Scientist: The target is a putative pterin-4-alpha-carbinolamine dehydratase from Sphaerotilus.

Target sequence: MQHQDLLDPDALRLALAELPLWTLDTERGTLTRRLRFASFAEAFGFMAEIALHAERHDHHPEWFNVYNRVDVAWTSHDVQGVSARDVVMARLCDAAAARRLQTPAP

Starting nanobody, numbered sequentially: QVKLEESGGGLVQAGGSLRLSCAASGRTISDYTMGWFRQTPGKERELVAAISRSGSSTHYADSVKGRFTISRDNAKSTVYLQMNSLKPEDTAVYYCAAFDIILAELYWGPGTQVTVSS

Folding the sequences together gives this model.
């Protein structure tokens, strides 16, 4: 009964060097990032892009949106913690955010 | 797959310096997030420093910030830990680690002892 996808705690600590904009909550087993976009449209566009990735990977975020703010959390309930799937999705979020956050607010 | 071997450990007086090296063979380290951990008897292994695959991002334990520096030379497949202003509490076995973030595989070296005398 081995959780094949659960990241070794030491592996996860190393992985954070690749995810400097993310926070690990070890008690809850979540990776979180808080984002602010220039507008609601940019925030929604980010969420729409991530939703499509989430559907293709069959791995979905826990998130909150109000106006231009998006709080994203990744966790893997089946292994009760952070798995490689969460890290993959966090990297996709970073790419999507970077494409939108390079544009200055109007 | 990747094989890691640490060197540079030993005995040093408090306030002194040591440089640890971790040589990789079998695979280049360019695909790995690298780090140094340490462990004292009876305690859990702790992260000391980590460095991203490109070297552009680093992370340090609070207890070593400002004193230790991690670096990597991907061409030589080597990772370094420069340890300055050493304290007796830095005494531990130091382990090099490599993490393949894509395959979720973690590799360890056998460790090198660092002993800091007062």
């Amino acid at each position: 009964m081995q959780h094949q996808d659960l990241l070794d705690p030491d592996a996860l600590r190393l992985a954070l060097a690749e995810l400097p904009l993310w926070t690990l909550d070890t008690e809850r087993g979540t990776l979180t990032r808080r984002l602010r976009f220039a507008s609601f449209a940019e925030a929604f566009g980010f969420m729409a892009e991530i939703a499509l990735h989430a559907e293709r990977h069959d791995h979905h975020p826990e998130w909150f949106n109000v106006y231009n703010r998006v709080d994203v959390a990744w966790t893997s309930h089946d292994v009760q913690g952070v798995s490689a799937r969460d890290v993959v999705m966090a990297r996709l979020c970073d790419a999507a955010a970077a494409r939108r956050l390079q544009t200055p607010a109007p | 797959q990747v094989k890691l071997e640490e060197s540079g450990g030993g005995l040093v007086q408090a306030g002194g310096s040591l440089r640890l090296s971790c040589a990789a063979s079998g695979r280049t380290i360019s695909d790995y997030t690298m780090g140094w951990f340490r462990q004292t008897p009876g305690k859990e292994r702790e992260l000391v420093a980590a460095i991203s695959r490109s070297g552009s991002s680093t992370h340090y334990a609070d207890s070593v910030k400002g004193r230790f520096t991690i670096s990597r030379d991907n061409a030589k497949s080597t990772v370094y830990l420069q340890m300055n202003s050493l304290k007796p509490e830095d005494t531990a076995v130091y382990y090099c680690a490599a993490f393949d973030i894509i395959l979720a595989e973690l590799y360890w070296g056998p460790g090198t002892q660092v002993t800091v005398s007062s």

Every structure and binding outcome here is predicted rather than measured.

What does R53V+F99V do? In the binder's CDR2, R53 makes a salt bridge and a backbone hydrogen bond to target E18, but lies near target R91. In CDR3, F99 rests against target L7, A11, L14 and A15.

Colleague: Predicted binding is about the same, so the starting design stays. V53 keeps only the backbone bond, and V99 reaches just A11 and L14. Relief from repulsion by R91 may offset the lost contacts.

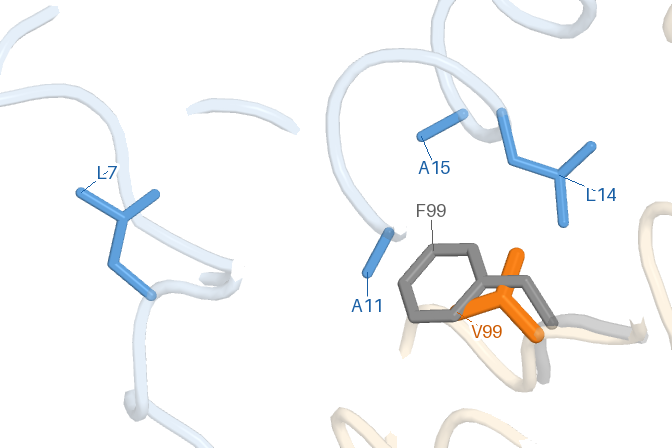
F99V near target L7, A11, L14 and A15, with the old side chain gray, the new one orange and target residues blue. Each close-up shows one of several predicted models, with close polar atoms joined by dashes; the text counts only contacts that most of the models share.

Scientist: And A50F+I101Y? A50 in CDR2 touches target L14, while I101 in CDR3 meets target E18 and V87.

Colleague: That is predicted to impair binding severely. No reliable bound arrangement emerges. Crowding by either new ring is plausible, but there are no contacts to judge from.

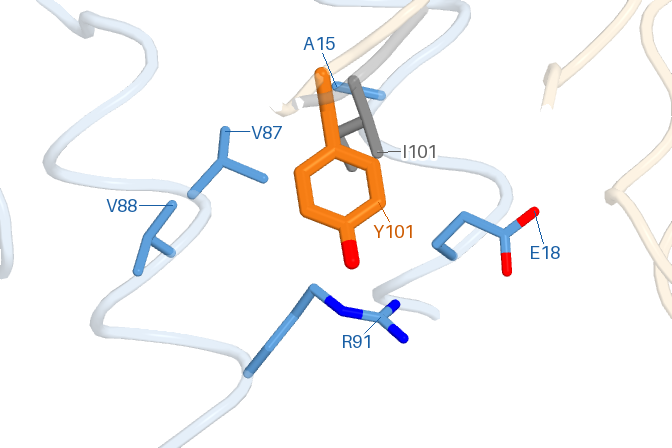
I101Y with target A15, E18, V87, V88 and R91.

Scientist: What about T33H+L106Y? T33 in CDR1 touches target L14 and hydrogen-bonds to E18. L106 in CDR3 lies against target D8, D10 and A11.

Colleague: The variant is predicted to bind far more weakly, and its position on the target is uncertain. Either bulkier side chain might fit poorly against this helix.

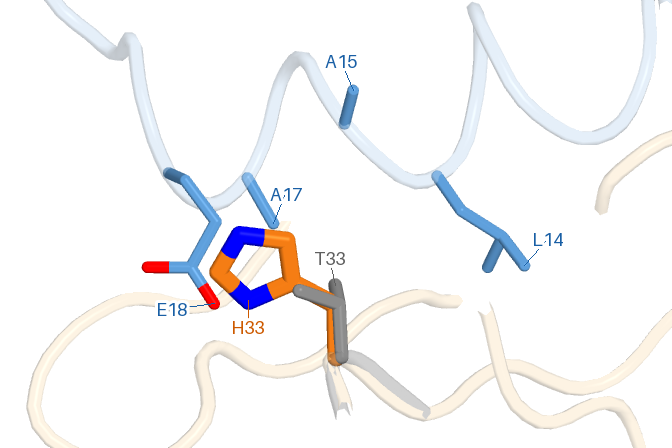
T33H laid onto the earlier design's pose, beside target L14, A15, A17 and E18.

Scientist: Take R53K+S57V. R53 pairs with target E18, and S57 in CDR2 hydrogen-bonds to the backbone of target A17.

Colleague: Predicted binding hardly moves. K53 keeps the backbone bond but loses the salt bridge, and its positive charge remains near target R91. V57 trades a hydrogen bond for nonpolar contact with target P20, perhaps an even exchange.

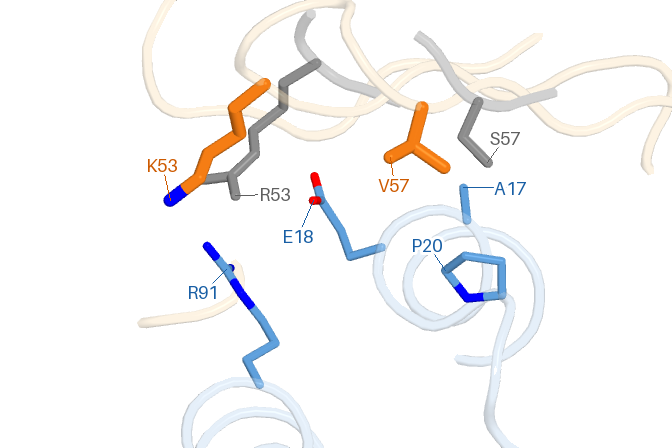
R53K+S57V with target A17, E18, P20 and R91.

Scientist: How does S52Y+L106R fare? S52 in CDR2 only grazes target A17 and E18, while L106 contacts target D8, D10 and A11.

Colleague: It is predicted to destabilize the complex greatly, leaving no dependable placement. Arginine might seem suited to those aspartates, but both replacements need more room, which may be unavailable.

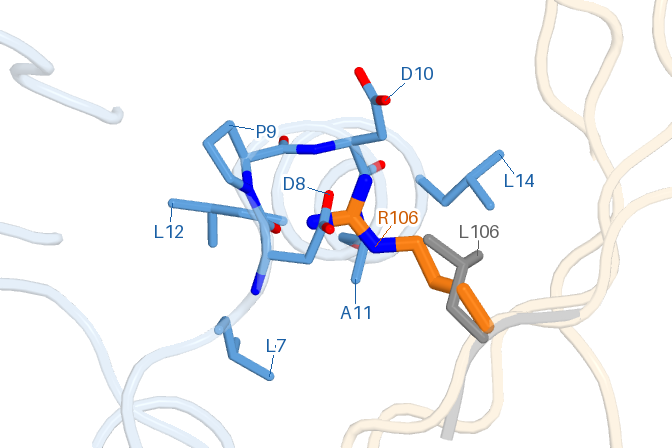
L106R laid onto the earlier design's pose, near target D8, D10, A11 and L14.

Scientist: And I101W+L106I? I101 touches target E18 and V87, and L106 sits by target D8, D10 and A11.

Colleague: Binding is predicted to be essentially unchanged. W101 adds target A15 and R91, I106 swaps D8 for L14, and binder A50 loses L14. A large ring evidently can fit at 101, though with no net benefit in this pair.

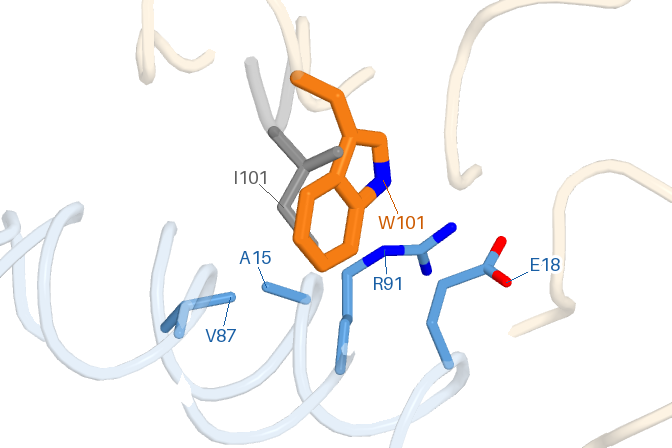
I101W with target A15, E18, V87 and R91.

Scientist: What happens with T33Y+F99M? T33 hydrogen-bonds to target E18 and touches L14, and F99 covers target L7, A11, L14 and A15.

Colleague: This one is predicted to bind more weakly. Y33 touches L14, A15 and E18 without the hydrogen bond, while M99 retains only A11 and A15. Binder I101 leaves E18 for target L7 and A84, suggesting that the mutations disturb the neighbouring fit.

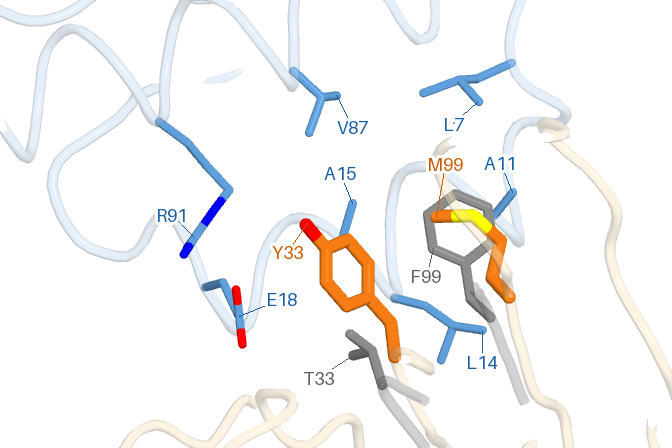
T33Y+F99M with target L7, A11, L14, A15 and E18.

Scientist: Consider I29L+F99L. I29 in CDR1 has no consistent target contact, while F99 spans target L7, A11, L14 and A15.

Colleague: The prediction shows no real change, so the starting design remains the best design so far. L29 makes no steady contact either. L99 loses L7 but keeps A11, L14 and A15, so leucine seems sufficient for this nonpolar helix face.

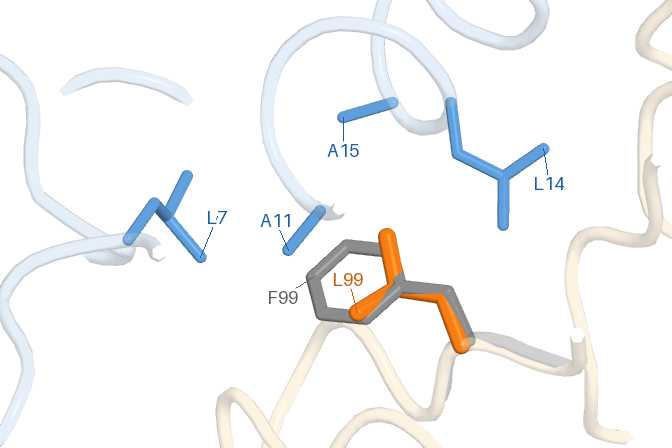
F99L with target L7, A11, L14 and A15.

Scientist: And R53M+F99L? That replaces the arginine between target E18 and R91, along with the same phenylalanine.

Colleague: It is predicted to bind more tightly and becomes the best design so far, so both mutations carry forward. M53 keeps the backbone bond and rests against E18, with no charge to repel R91. L99 again touches A11, L14 and A15. Since F99L made little difference alongside I29L, methionine is the likelier contributor.

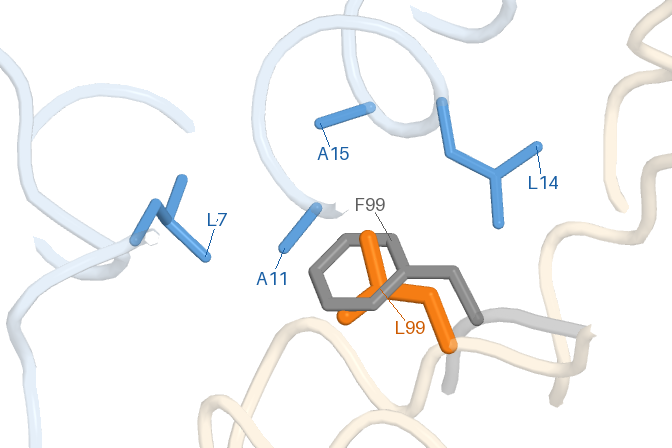
F99L beside target L7, A11, L14 and A15.

Scientist: From there, what about T33L+M53W? Both T33 and M53 hydrogen-bond to target E18, the latter through a backbone bond.

Colleague: Together they are predicted to impair binding. L33 touches target L14 and A15, and W53 lies against E18 and R91. Both hydrogen bonds disappear, as does the one from binder S57 to target A17. The extra bulk may displace CDR2.

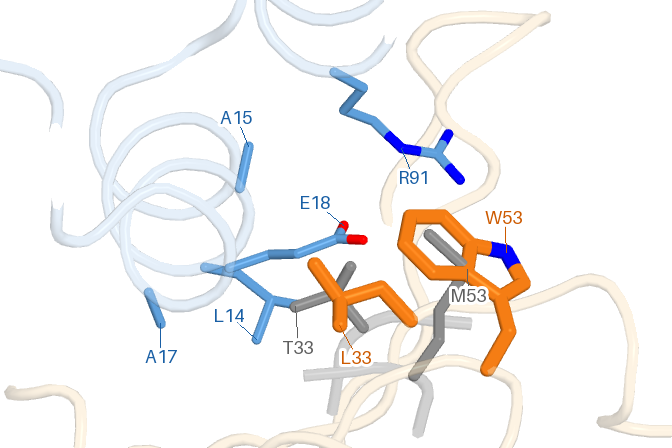
T33L+M53W with target L14, A15, A17, E18 and R91.

Scientist: What of S52Y+L103Y? S52 now rests against target E18, and L103 in CDR3 just brushes target Q4.

Colleague: The variant is predicted to bind much more weakly. Y52 still meets E18, while Y103 finds no steady partner. Binder M53 loses E18 entirely, and S57 loses its bond to A17. A ring at 52 may push its neighbours off the target.

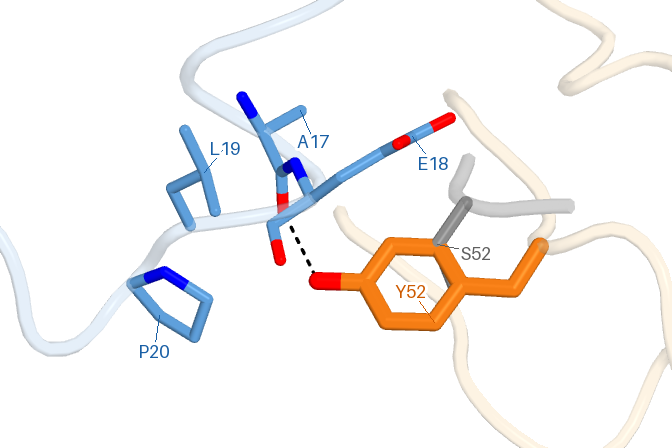
S52Y with target A17, E18, L19 and P20.

Scientist: And S52L+L106I? S52 contacts target E18, and L106 now touches target D10 and A11.

Colleague: That is predicted to destabilize the complex. Both new residues keep those partners, yet binder M53 and S57 lose the same contacts as before. The repeated pattern suggests that position 52 needs to stay small.

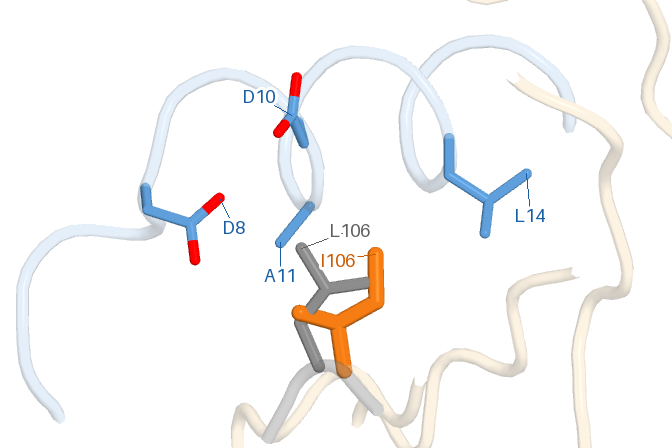
L106I with target D8, D10, A11 and L14.

Scientist: How about S57F+L106T? S57 bonds to the backbone of target A17, and L106 lies against target D10 and A11.

Colleague: The pair is predicted to improve binding, and both mutations join the best design so far. F57 gives up the hydrogen bond and settles against target P20, while T106 only skims A11 and L14. Aromatic rings often sit well on proline, which could explain the gain, though neither mutation is isolated.

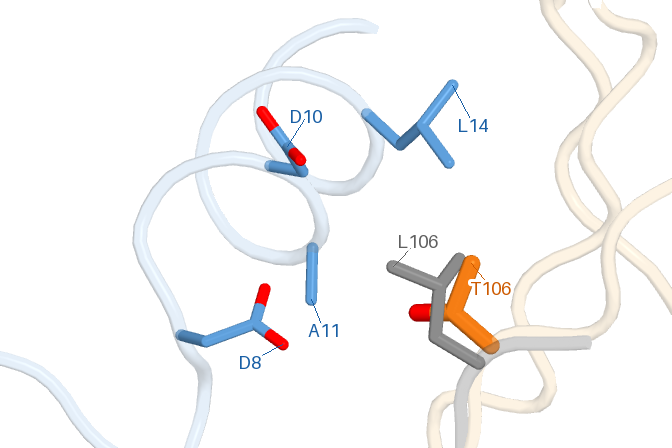
L106T with target D8, D10, A11 and L14.

Scientist: What does I102Y+L103S do? Both are in CDR3, where I102 makes faint contact with target V88 and L103 with target Q4.

Colleague: It is predicted to stabilize the complex, so this becomes the best design so far. Y102 leans on V88 and hydrogen-bonds to target R91, while S103 brushes Q4 and D5. Binder I101 exchanges E18 for R91, and A104 gains target L7. Tyrosine suits adjacent nonpolar and charged partners, although serine may also help the loop settle.

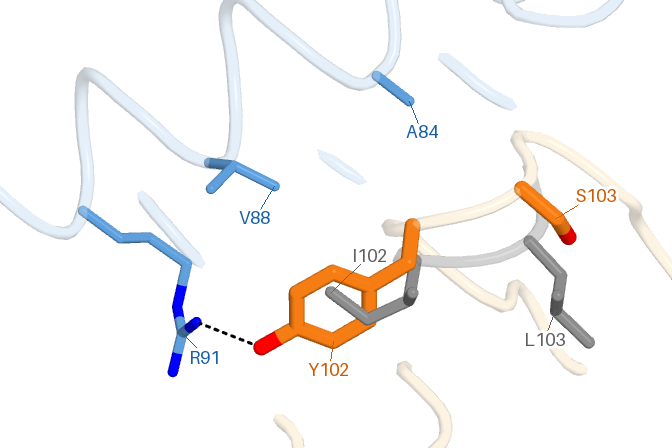
I102Y+L103S with target A84, V88 and R91.

Scientist: Then T33D+F57I? T33 hydrogen-bonds to target E18, and F57 rests on target P20.

Colleague: Those are predicted to impair binding sharply. D33 forms a salt bridge with target R91 but puts a negative charge beside E18. I57 touches E18 rather than P20, and binder M53 loses its hold on E18. Repulsion and lost contacts probably outweigh the new bridge.

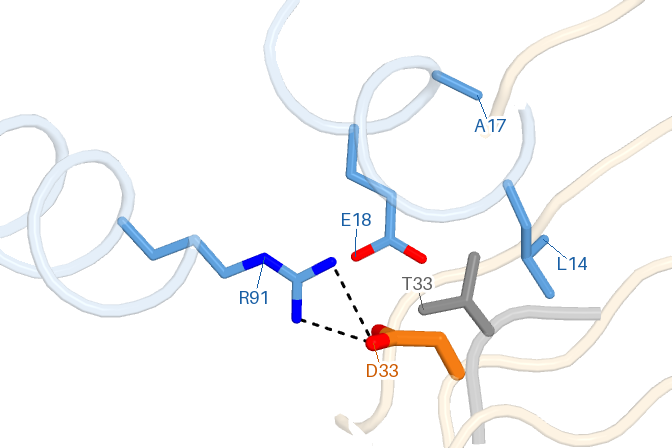
T33D with target L14, A17, E18 and R91.

Scientist: And F57A+Y102W? F57 contacts target P20, while Y102 touches target V88 and bonds to R91.

Colleague: This variant is predicted to bind far more weakly. A57 still reaches P20, but offers much less surface. W102 keeps V88 without the R91 bond, and binder A104 loses target L7. Either the missing ring or the missing hydroxyl could be costly.

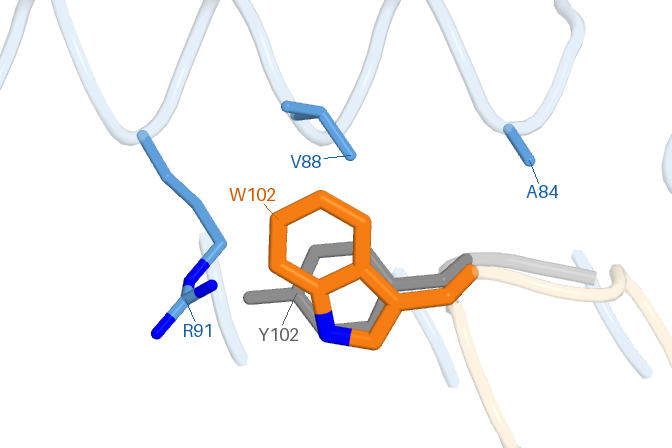
Y102W with target A84, V88 and R91.

Scientist: What about M53R+F57M? M53 lies against target E18 with a backbone bond, and F57 sits on target P20.

Colleague: They are predicted to destabilize the complex substantially. R53 regains its salt bridge with E18, along with the repulsion from target R91. M57 touches E18 and P20, while binder S52 loses E18 and I101 loses R91. The returning charge and the loss of the rigid ring may both contribute.

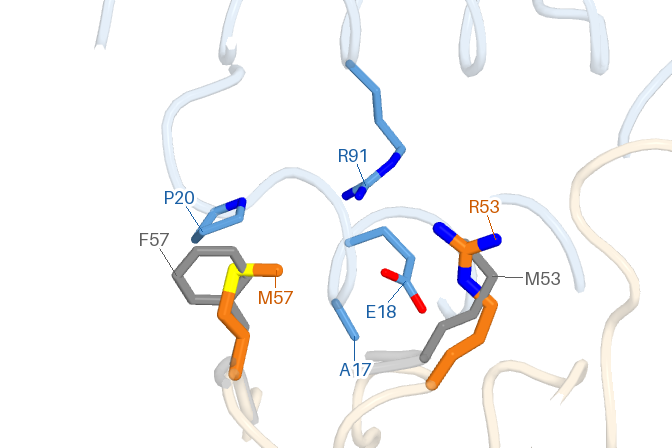
M53R+F57M with target A17, E18, P20 and R91.

Scientist: How does G35P+L99I fare? G35 in CDR1 scarcely reaches target L14, and L99 covers target A11, L14 and A15.

Colleague: It is predicted to impair binding drastically, with no trustworthy complex to inspect. Proline restricts the backbone and might distort the nanobody here, but isoleucine's part can't be separated.

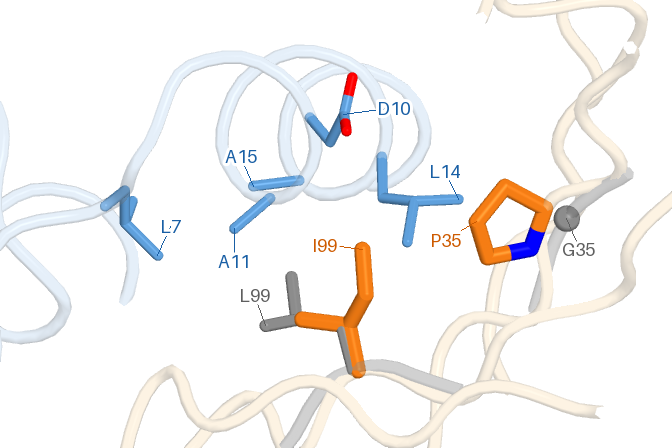
G35P+L99I laid onto the earlier design's pose, near target A11, L14 and A15.

Scientist: And T33V+T106L? T33 touches and hydrogen-bonds to target E18, while T106 lightly meets target A11 and L14.

Colleague: Predicted binding stays about level, so neither is kept. V33 touches L14 and E18 without a hydrogen bond, and L106 regains D10 and A11. Valine resembles threonine in shape, so size may matter more at 33 than the hydroxyl.

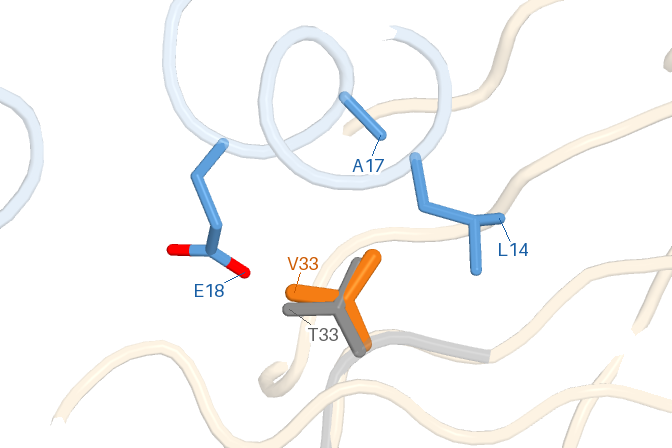
T33V with target L14, A17 and E18.

Scientist: Which design is best overall?

Colleague: The one carrying R53M+S57F+F99L+I102Y+L103S+L106T. It is predicted to bind far more tightly than the start, with a confidently modelled interface.

Its sequence: QVKLEESGGGLVQAGGSLRLSCAASGRTISDYTMGWFRQTPGKERELVAAISMSGSFTHYADSVKGRFTISRDNAKSTVYLQMNSLKPEDTAVYYCAALDIYSAETYWGPGTQVTVSS

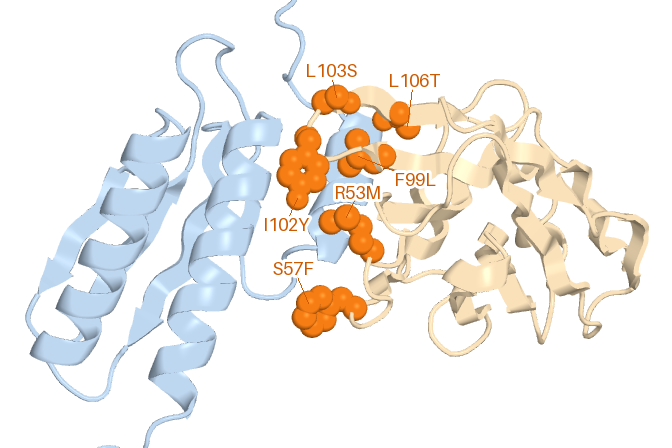
The whole final complex, with the target pale blue, the binder pale orange and side chains that differ from the start as orange spheres.

Scientist: So what does this target want from a binder?

Colleague: The predictions favor close coverage of the target helix from D10 to E18. The binder's framework holds one end, with R45 forming a salt bridge to D10, F37 and W108 also touching D10, and L47 meeting R13. None of these is varied. A medium nonpolar residue such as leucine at binder 99 covers A11, L14 and A15.

Around target E18, they favor a small branched residue at binder 33, serine at 52 and uncharged methionine at 53. Further out, they favor phenylalanine at 57 against target P20, a hydrophobic residue at 101 against V87, and tyrosine at 102 to reach both V88 and R91. Binder 103 makes little contact and can be serine, while 106 accepts threonine or leucine.

Mutations come in pairs, so individual blame is tentative. Still, the predictions argue against bulk at 33, 50 and 52, tyrosine or arginine at 106, and proline at 35. They also discourage charges at 33 and 53, where attracting one of the target's E18 and R91 can mean repelling the other.